Scientist: What is the target, and where is the site?

Colleague: It is a Bacillota protein with a putative Se/S carrier protein-like domain. The site spans helices, strands and loops, including the C-terminal tail. Every structure here, and every verdict on whether binding rises, falls or holds, is computed rather than measured.

Scientist: The target sequence is: MNLDSYYVATFYSTNYALKCEKILKTKNLNIKLIPVPRQVSSNCGLAARFSPECLSIFLDLCKEGTIEVEGVYSVEKDGKSLTFTELDLT

The starting binder, a nanobody, is: EVQLVESGGGLVQPGGSLRLSCVGSGRDFSISSVGWYRQAPGQEPEFLARIFTGGKKFYADSVKGRFTISRDLAKSTVYLQMDYLKPEDTAVYYCNAVNSETGESAWGQGTQVTVSS

The predicted pose of the binder on its target:
């Protein structure tokens, strides 16, 4: 288990992020909206943060079209800094 | 309401290729994500690929590297290029559109793909 490891999903707009939050609350998933991290700041607005155990369920929702994301990043803390790695969803 | 028409299915030999087309009508097609599924007799439907309104693509692991989804917005068409086809790919292929704003979905009637020597 990687300590301080999590995922961040970005969206094309705030409306996409808010729809995502609403859907995820109905499914009792522990996912939080956060301000888009500056490390991926090409997008303004909101992002979704979630733990690794939610990843497979989150990706299933994307595949079925329930949730539409711009990108998904794995985030790892290495002492003093965070490393963001975009997942290859292609 | 979005209406979808699949085409491009047929009979092909193992190792061959086909390109399926999903033509959408209605204003909401441009704001809909489009996915491809297949169903063989006696099997559950299988997700293959989805292309989002922003251009991001998802693939099932079972077809990654062999199938390619693409979209031509000017023609209101989404394609599924299928390469290195195997007998196990024999199924009815369906496209699905999901409105990104409302969540409403639409399905085509399907196109048969048969891979046989």
């Amino acid at each position: 288990m990687n300590l301080d490891s999590y995922y961040v999903a970005t969206f094309y707009s705030t409306n996409y992020a808010l729809k995502c939050e609403k859907i995820l609350k109905t499914k009792n998933l522990n996912i939080k909206l956060i301000p888009v991290p500056r490390q991926v700041s090409s997008n303004c607005g909101l992002a979704a943060r979630f733990s690794p155990e939610c990843l497979s369920i989150f990706l299933d929702l994307c595949k079925e079209g329930t949730i539409e994301v711009e990108g998904v990043y794995s985030v790892e803390k290495d002492g003093k800094s965070l490393t963001f790695t975009e997942l290859d969803l292609t | 309401e979005v209406q979808l028409v699949e085409s491009g299915g047929g009979l092909v030999q193992p190792g061959g290729s086909l390109r399926l087309s999903c033509v959408g009508s209605g204003r909401d097609f441009s704001i809909s994500s489009v996915g491809w599924y297949r169903q063989a007799p006696g099997q559950e439907p299988e997700f293959l690929a989805r292309i989002f309104t922003g251009g991001k693509k998802f693939y099932a692991d079972s077809v990654k590297g062999r199938f390619t989804i693409s979209r031509d917005l000017a023609k209101s068409t989404v394609y599924l290029q299928m390469d290195y086809l195997k007998p196990e790919d024999t199924a009815v292929y369906y496209c699905n559109a999901v409105n990104s704003e409302t969540g409403e979905s639409a399905w085509g009637q399907g196109t048969q793909v048969t891979v046989s020597s």

Numbering runs sequentially along each chain, without an antibody scheme. Each variant is made from, and compared with, the best design so far.

Binder V98, in CDR3, grazes target E64 and G65. Does V98T hurt binding?

Colleague: No, predicted binding is essentially unchanged, so valine stays. Threonine rests on G65 and hydrogen-bonds to the E64 backbone, perhaps only repaying the cost of shedding water from its hydroxyl.

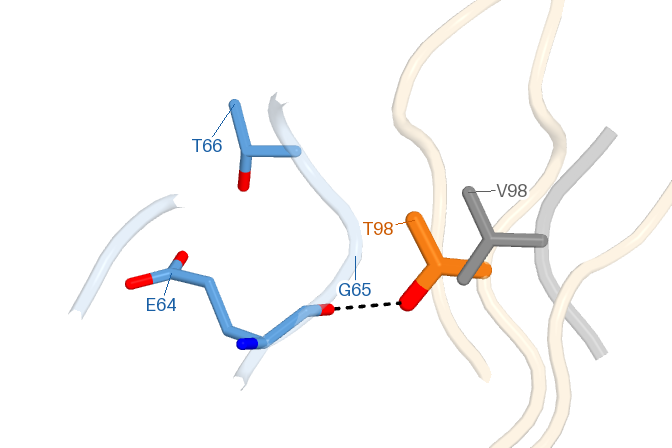
V98T beside target E64, G65 and T66, with the old side chain gray, the new one orange and target residues blue. In every panel, a dashed line is a polar contact in that particular model; some don't hold up in repeat predictions, and the text doesn't count them.

Scientist: Binder R50, in CDR2, hydrogen-bonds to the target's K63 backbone and lies against E64 and G65. With R50K, which way would binding move?

Colleague: Sharply downward, most likely. No reliable bound arrangement emerges. Lysine keeps the charge, so arginine's reach and flat guanidinium group probably matter.

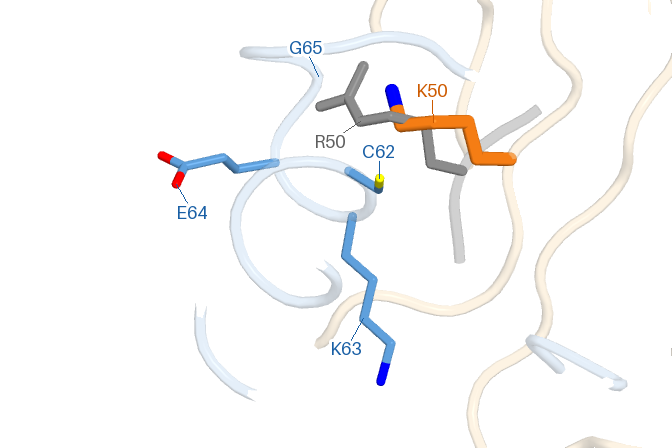
R50K with target C62, K63, E64 and G65.

Scientist: Binder F58, in CDR2, sits against target C62, K63 and L89. Classify F58L as affinity-enhancing, affinity-reducing or neutral.

Colleague: Strongly affinity-enhancing in the prediction, and it is carried forward. Leucine keeps those partners. Binder F52 gains target Y12 and V69, and binder K64 bonds to the target's D88 backbone, though binder G54 loses its bond to target E68. A smaller side chain may let the surfaces settle together better.

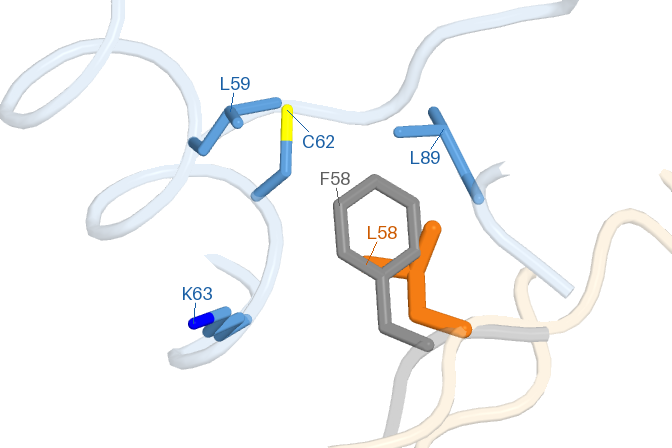
F58L among target C62, K63 and L89.

Scientist: If R50M replaced the arginine that bonds to the target's K63 backbone, would the complex be more or less stable?

Colleague: Far less stable, by prediction, with no dependable placement. Methionine is long, but its side chain cannot donate that hydrogen bond.

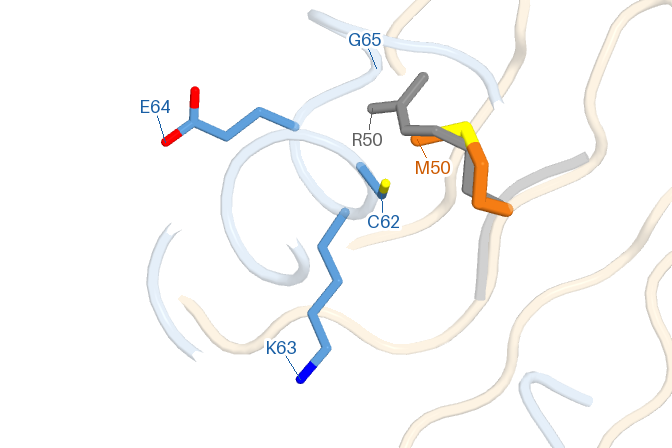
R50M near target K63, E64 and G65.

Scientist: Could you tell me how binding shifts, if at all, with R50H at that same contact?

Colleague: The prediction shifts far downward, again without a trustworthy arrangement. Histidine can donate a hydrogen bond, but is probably too short and is mostly uncharged. Arginine stays.

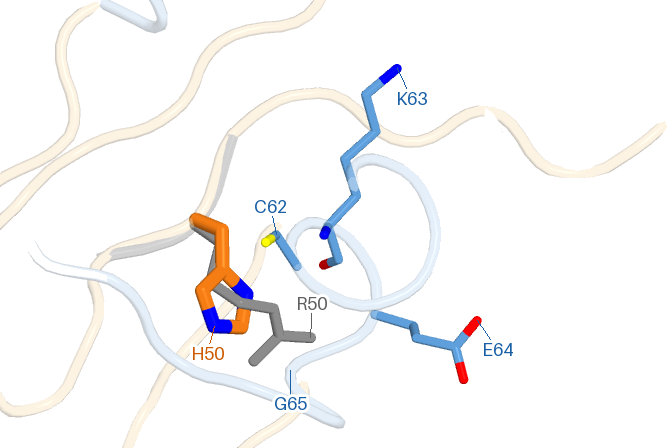
R50H, overlaid on the earlier pose, near target K63, E64 and G65.

Scientist: In CDR2, binder K57 brushes target L89 and T90, while Y59 pairs backbones with L89 and rests on T90. In CDR3, S100 makes a backbone hydrogen bond to target K19. Does K57T/Y59V/S100W hurt binding?

Colleague: No, it is predicted to help, and all three are kept. T57 and V59 preserve the old contacts. W100 keeps the backbone bond and spreads over target N15, Y16, K19 and E68. Binder E101 gains a backbone bond to K19, while binder F52 leaves target Y12. The broad indole ring is a plausible cause, but the substitutions came together, so credit is uncertain.

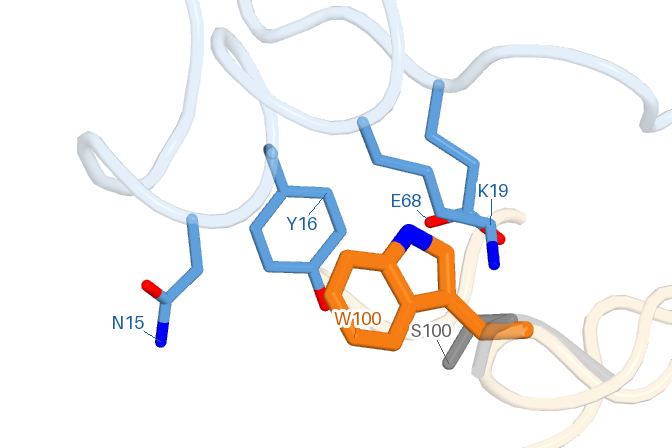
S100W with target N15, Y16, K19 and E68.

Scientist: Binder S33, in CDR1, lightly touches target G65 and E68. Supposing we make S33K, where would binding go?

Colleague: Steeply downward, most likely, with no credible complex. Although E68 offers an opposite charge, there may be too little room for lysine.

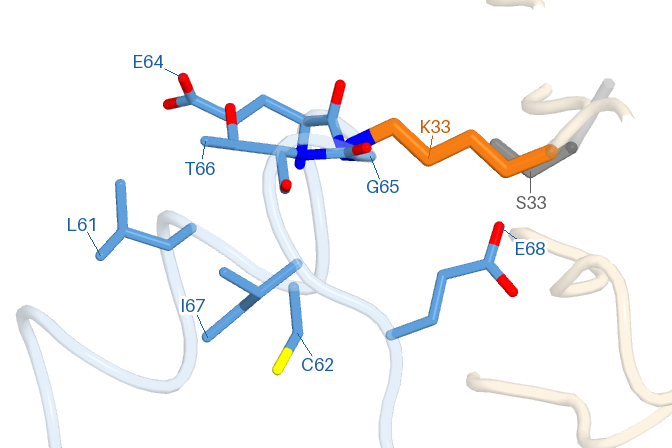
S33K, overlaid on the earlier pose, near target G65, I67 and E68.

Scientist: Besides that serine, binder T53 in CDR2 hydrogen-bonds to target Y16 and E68, and W100 covers the patch around target K19. How would you classify S33A/T53K/W100I?

Colleague: Strongly affinity-reducing, as computed, and the binder finds no convincing position. Two hydroxyls and an aromatic ring vanish together, so no single loss can be blamed.

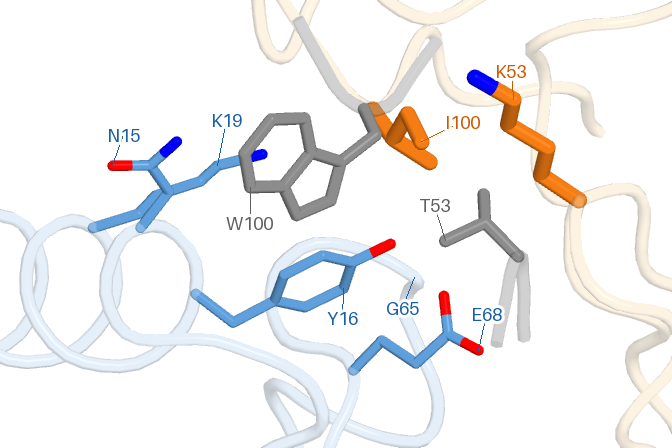
W100I and T53K with target N15, Y16, K19 and E68.

Scientist: Binder G54, in CDR2, only skims target Y12, Y16 and E68. Would G54F make the complex more or less stable?

Colleague: More stable in the model, making it the best design so far. The ring nestles against target Y12, Y16, V69 and E70, apparently covering surface that glycine leaves bare. Binder K56 gives up target Y12 and a salt bridge to target E86, and trades packing on E70 for a bond to its backbone.

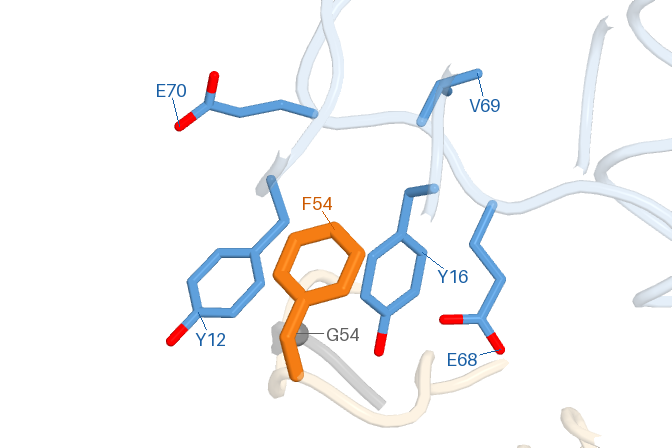
G54F among target Y12, Y16, V69 and E70.

Scientist: Binder S33 lies near target G65 and E68, T53 bonds to target Y16 and E68, and T57 brushes the target's tail. How does binding shift with S33R/T53P/T57I?

Colleague: Far downward, says the prediction, leaving no reliable arrangement. Arginine may crowd the interface, and proline lacks both threonine's hydroxyl and its backbone NH, but their effects cannot be separated.

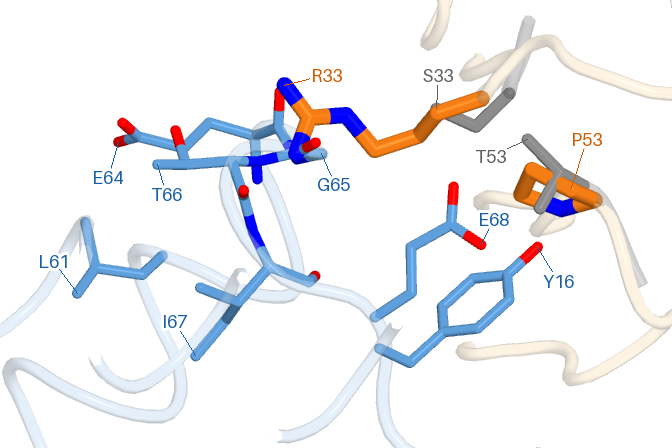
T53P and S33R, overlaid on the earlier pose, near target Y16, G65 and E68.

Scientist: Binder L58 contacts target C62, K63 and L89. Does L58I weaken binding?

Colleague: No, computed binding is essentially unchanged, and leucine stays. Isoleucine keeps K63 and L89 but loses C62, and binder framework residue Y37 loses a bond to the K63 backbone. The exact branching seems unimportant.

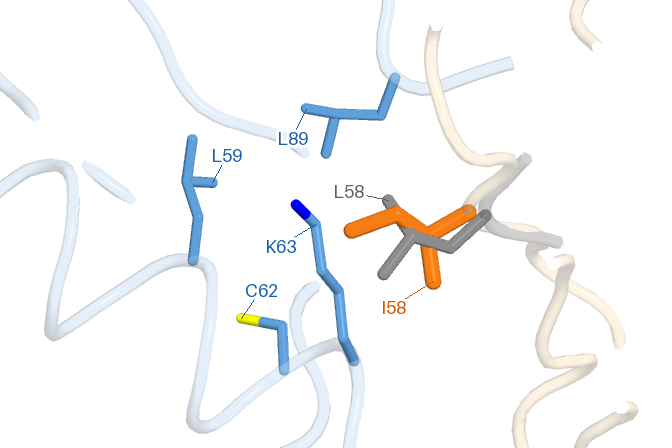
L58I beside target C62, K63 and L89.

Scientist: Binder T53 bonds to target Y16 and holds E68 through both side chain and backbone. If the design acquires T53Y, which way does binding move?

Colleague: Far downward, most likely. Only the backbone bond to E68 survives there. Binder F54 gains a backbone bond to E68 but leaves target Y16 and E70, and binder F52 leaves target V69. Tyrosine probably holds its hydroxyl too far out and displaces the loop.

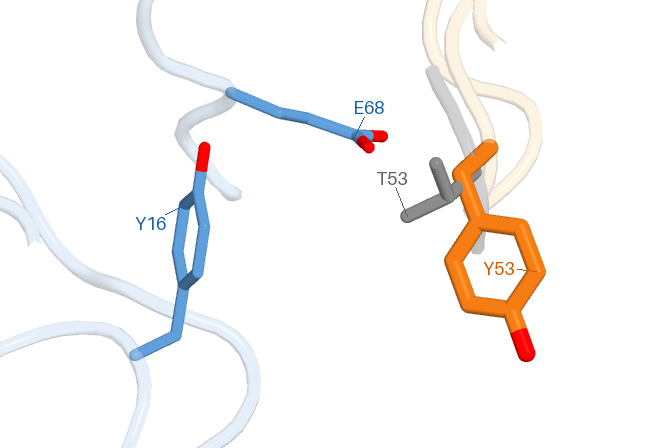
T53Y with target Y16 and E68.

Scientist: Binder S33 has just that light contact with target G65 and E68. Is S33P affinity-enhancing, affinity-reducing or neutral?

Colleague: It is predicted to be strongly affinity-reducing. Proline touches the same residues, but binder Y37, F52 and T53 lose their links to target K63, V69 and Y16, respectively, despite new contacts elsewhere. Its rigid backbone may disturb the neighbouring loops.

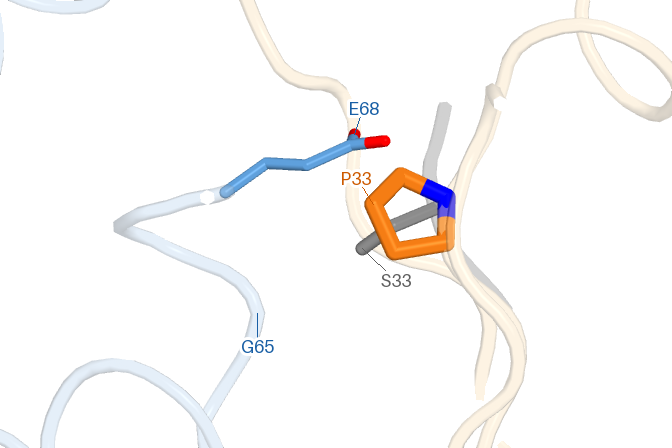
S33P beside target G65 and E68.

Scientist: Binder W100 covers target N15, Y16, K19 and E68. Would the complex be more or less stable with W100F?

Colleague: About equally stable, as modelled, so tryptophan remains. Phenylalanine loses N15 but keeps the rest, including the backbone bond to K19. One aromatic ring appears sufficient.

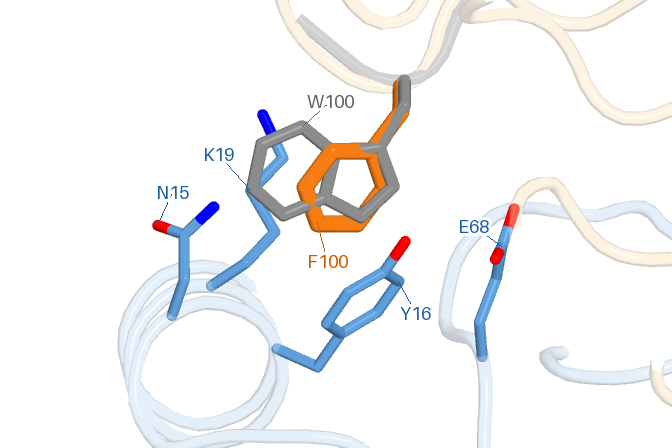
W100F with target N15, Y16, K19 and E68.

Scientist: Binder F54 lies on target Y12, Y16, V69 and E70, T57 brushes target L89 and T90, and V98 grazes target E64 and G65. Can you say how binding shifts with F54E/T57I/V98S?

Colleague: Predicted binding shifts downward. E54 keeps both tyrosines and bonds to Y16 and E68, but loses V69 and E70. I57 changes little, and S98 bonds to the E64 and G65 backbones. Binder K56 regains target E86, while binder T53 loses Y16. Swapping a ring for negative charge near target glutamates may outweigh the new bonds, though that substitution is not isolated.

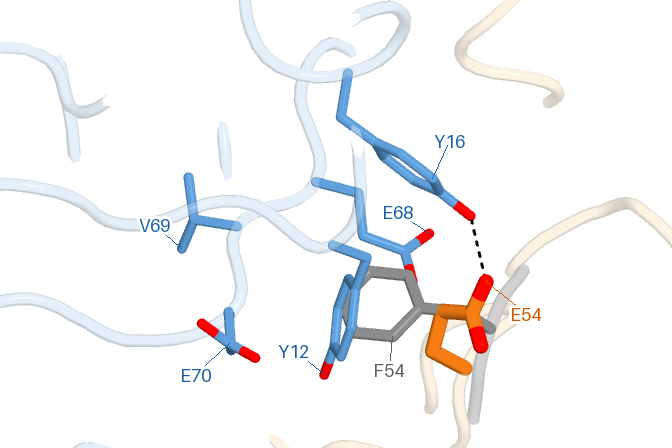
F54E among target Y12, Y16, E68, V69 and E70.

Scientist: Binder V59 pairs backbones with target L89 and rests on T90. Does V59Q hurt binding?

Colleague: No, the prediction holds level, and valine stays. Glutamine keeps both contacts, as tyrosine does, suggesting that the backbone does the work.

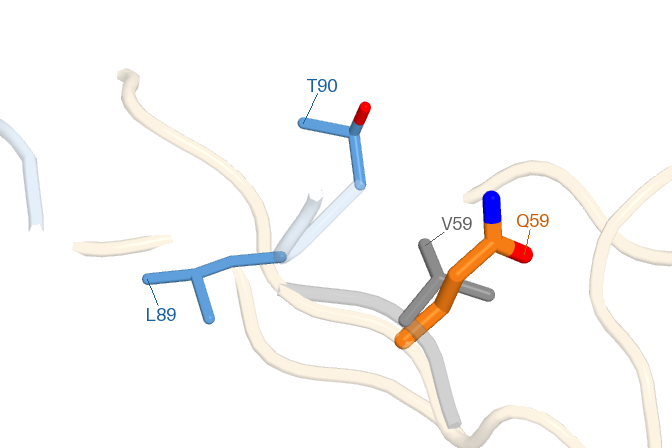
V59Q beside target L89 and T90.

Scientist: With F54 now present, suppose S33K again replaces the serine beside target G65 and E68. Where would binding go?

Colleague: Far downward, most likely, with no dependable placement. The added ring evidently does not make up for lysine's poor fit.

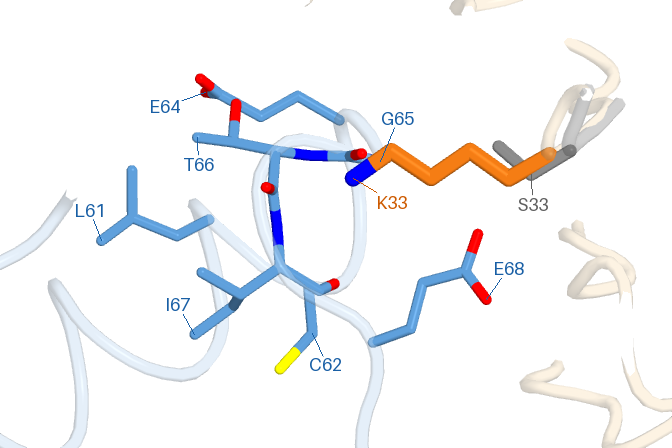
S33K, overlaid on the earlier pose, near target G65, I67 and E68.

Scientist: Binder L58 still meets target C62, K63 and L89. How would you classify L58V?

Colleague: Neutral for predicted affinity, so leucine is retained. Valine only brushes K63 and L89, and binder Y37 loses its bond to K63. The contacts don't explain why this costs so little; avoiding bulk may matter more than filling the space.

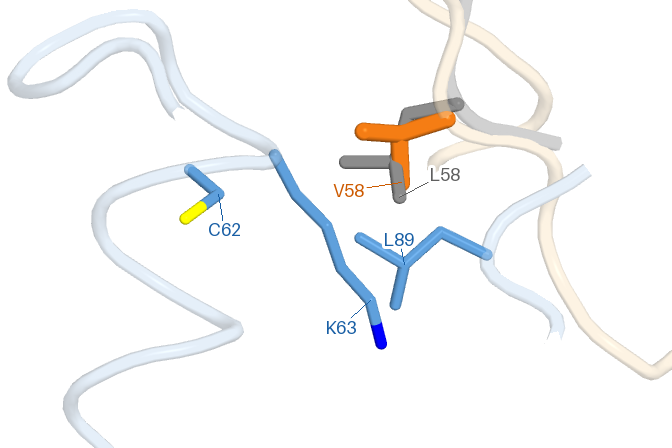
L58V near target C62, K63 and L89.

Scientist: Which design comes out best overall?

Colleague: The one carrying G54F/K57T/F58L/Y59V/S100W, with a confidently modelled interface and far better predicted binding than the start.

Its sequence is: EVQLVESGGGLVQPGGSLRLSCVGSGRDFSISSVGWYRQAPGQEPEFLARIFTFGKTLVADSVKGRFTISRDLAKSTVYLQMDYLKPEDTAVYYCNAVNWETGESAWGQGTQVTVSS

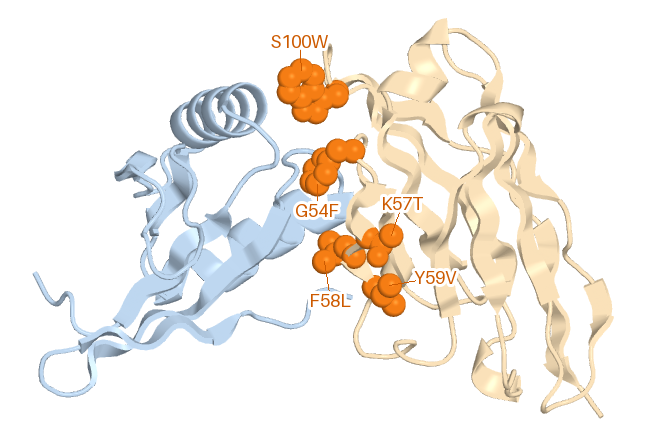
The final complex, with the target pale blue, the binder pale orange and side chains that differ from the start as orange spheres.

Scientist: So what does this target want from a binder?

Colleague: The predictions favor an interface built mainly on CDR2: arginine at binder position 50 for the target's K63 backbone, threonine at 53 for target Y16 and E68, phenylalanine at 54 against target Y12, Y16 and V69, and a branched aliphatic side chain at 58 near target K63 and L89. In CDR3, tryptophan and phenylalanine serve equally at 100, over target Y16 and K19. Position 59 works through its backbone and tolerates varied side chains, while an extra hydrogen bond at 98 brings no clear gain.

They favor keeping serine at 33, despite its faint contacts, and avoiding lysine or proline there, any replacement tried for R50, tyrosine at 53, phenylalanine at 58 and, more tentatively, glutamate at 54.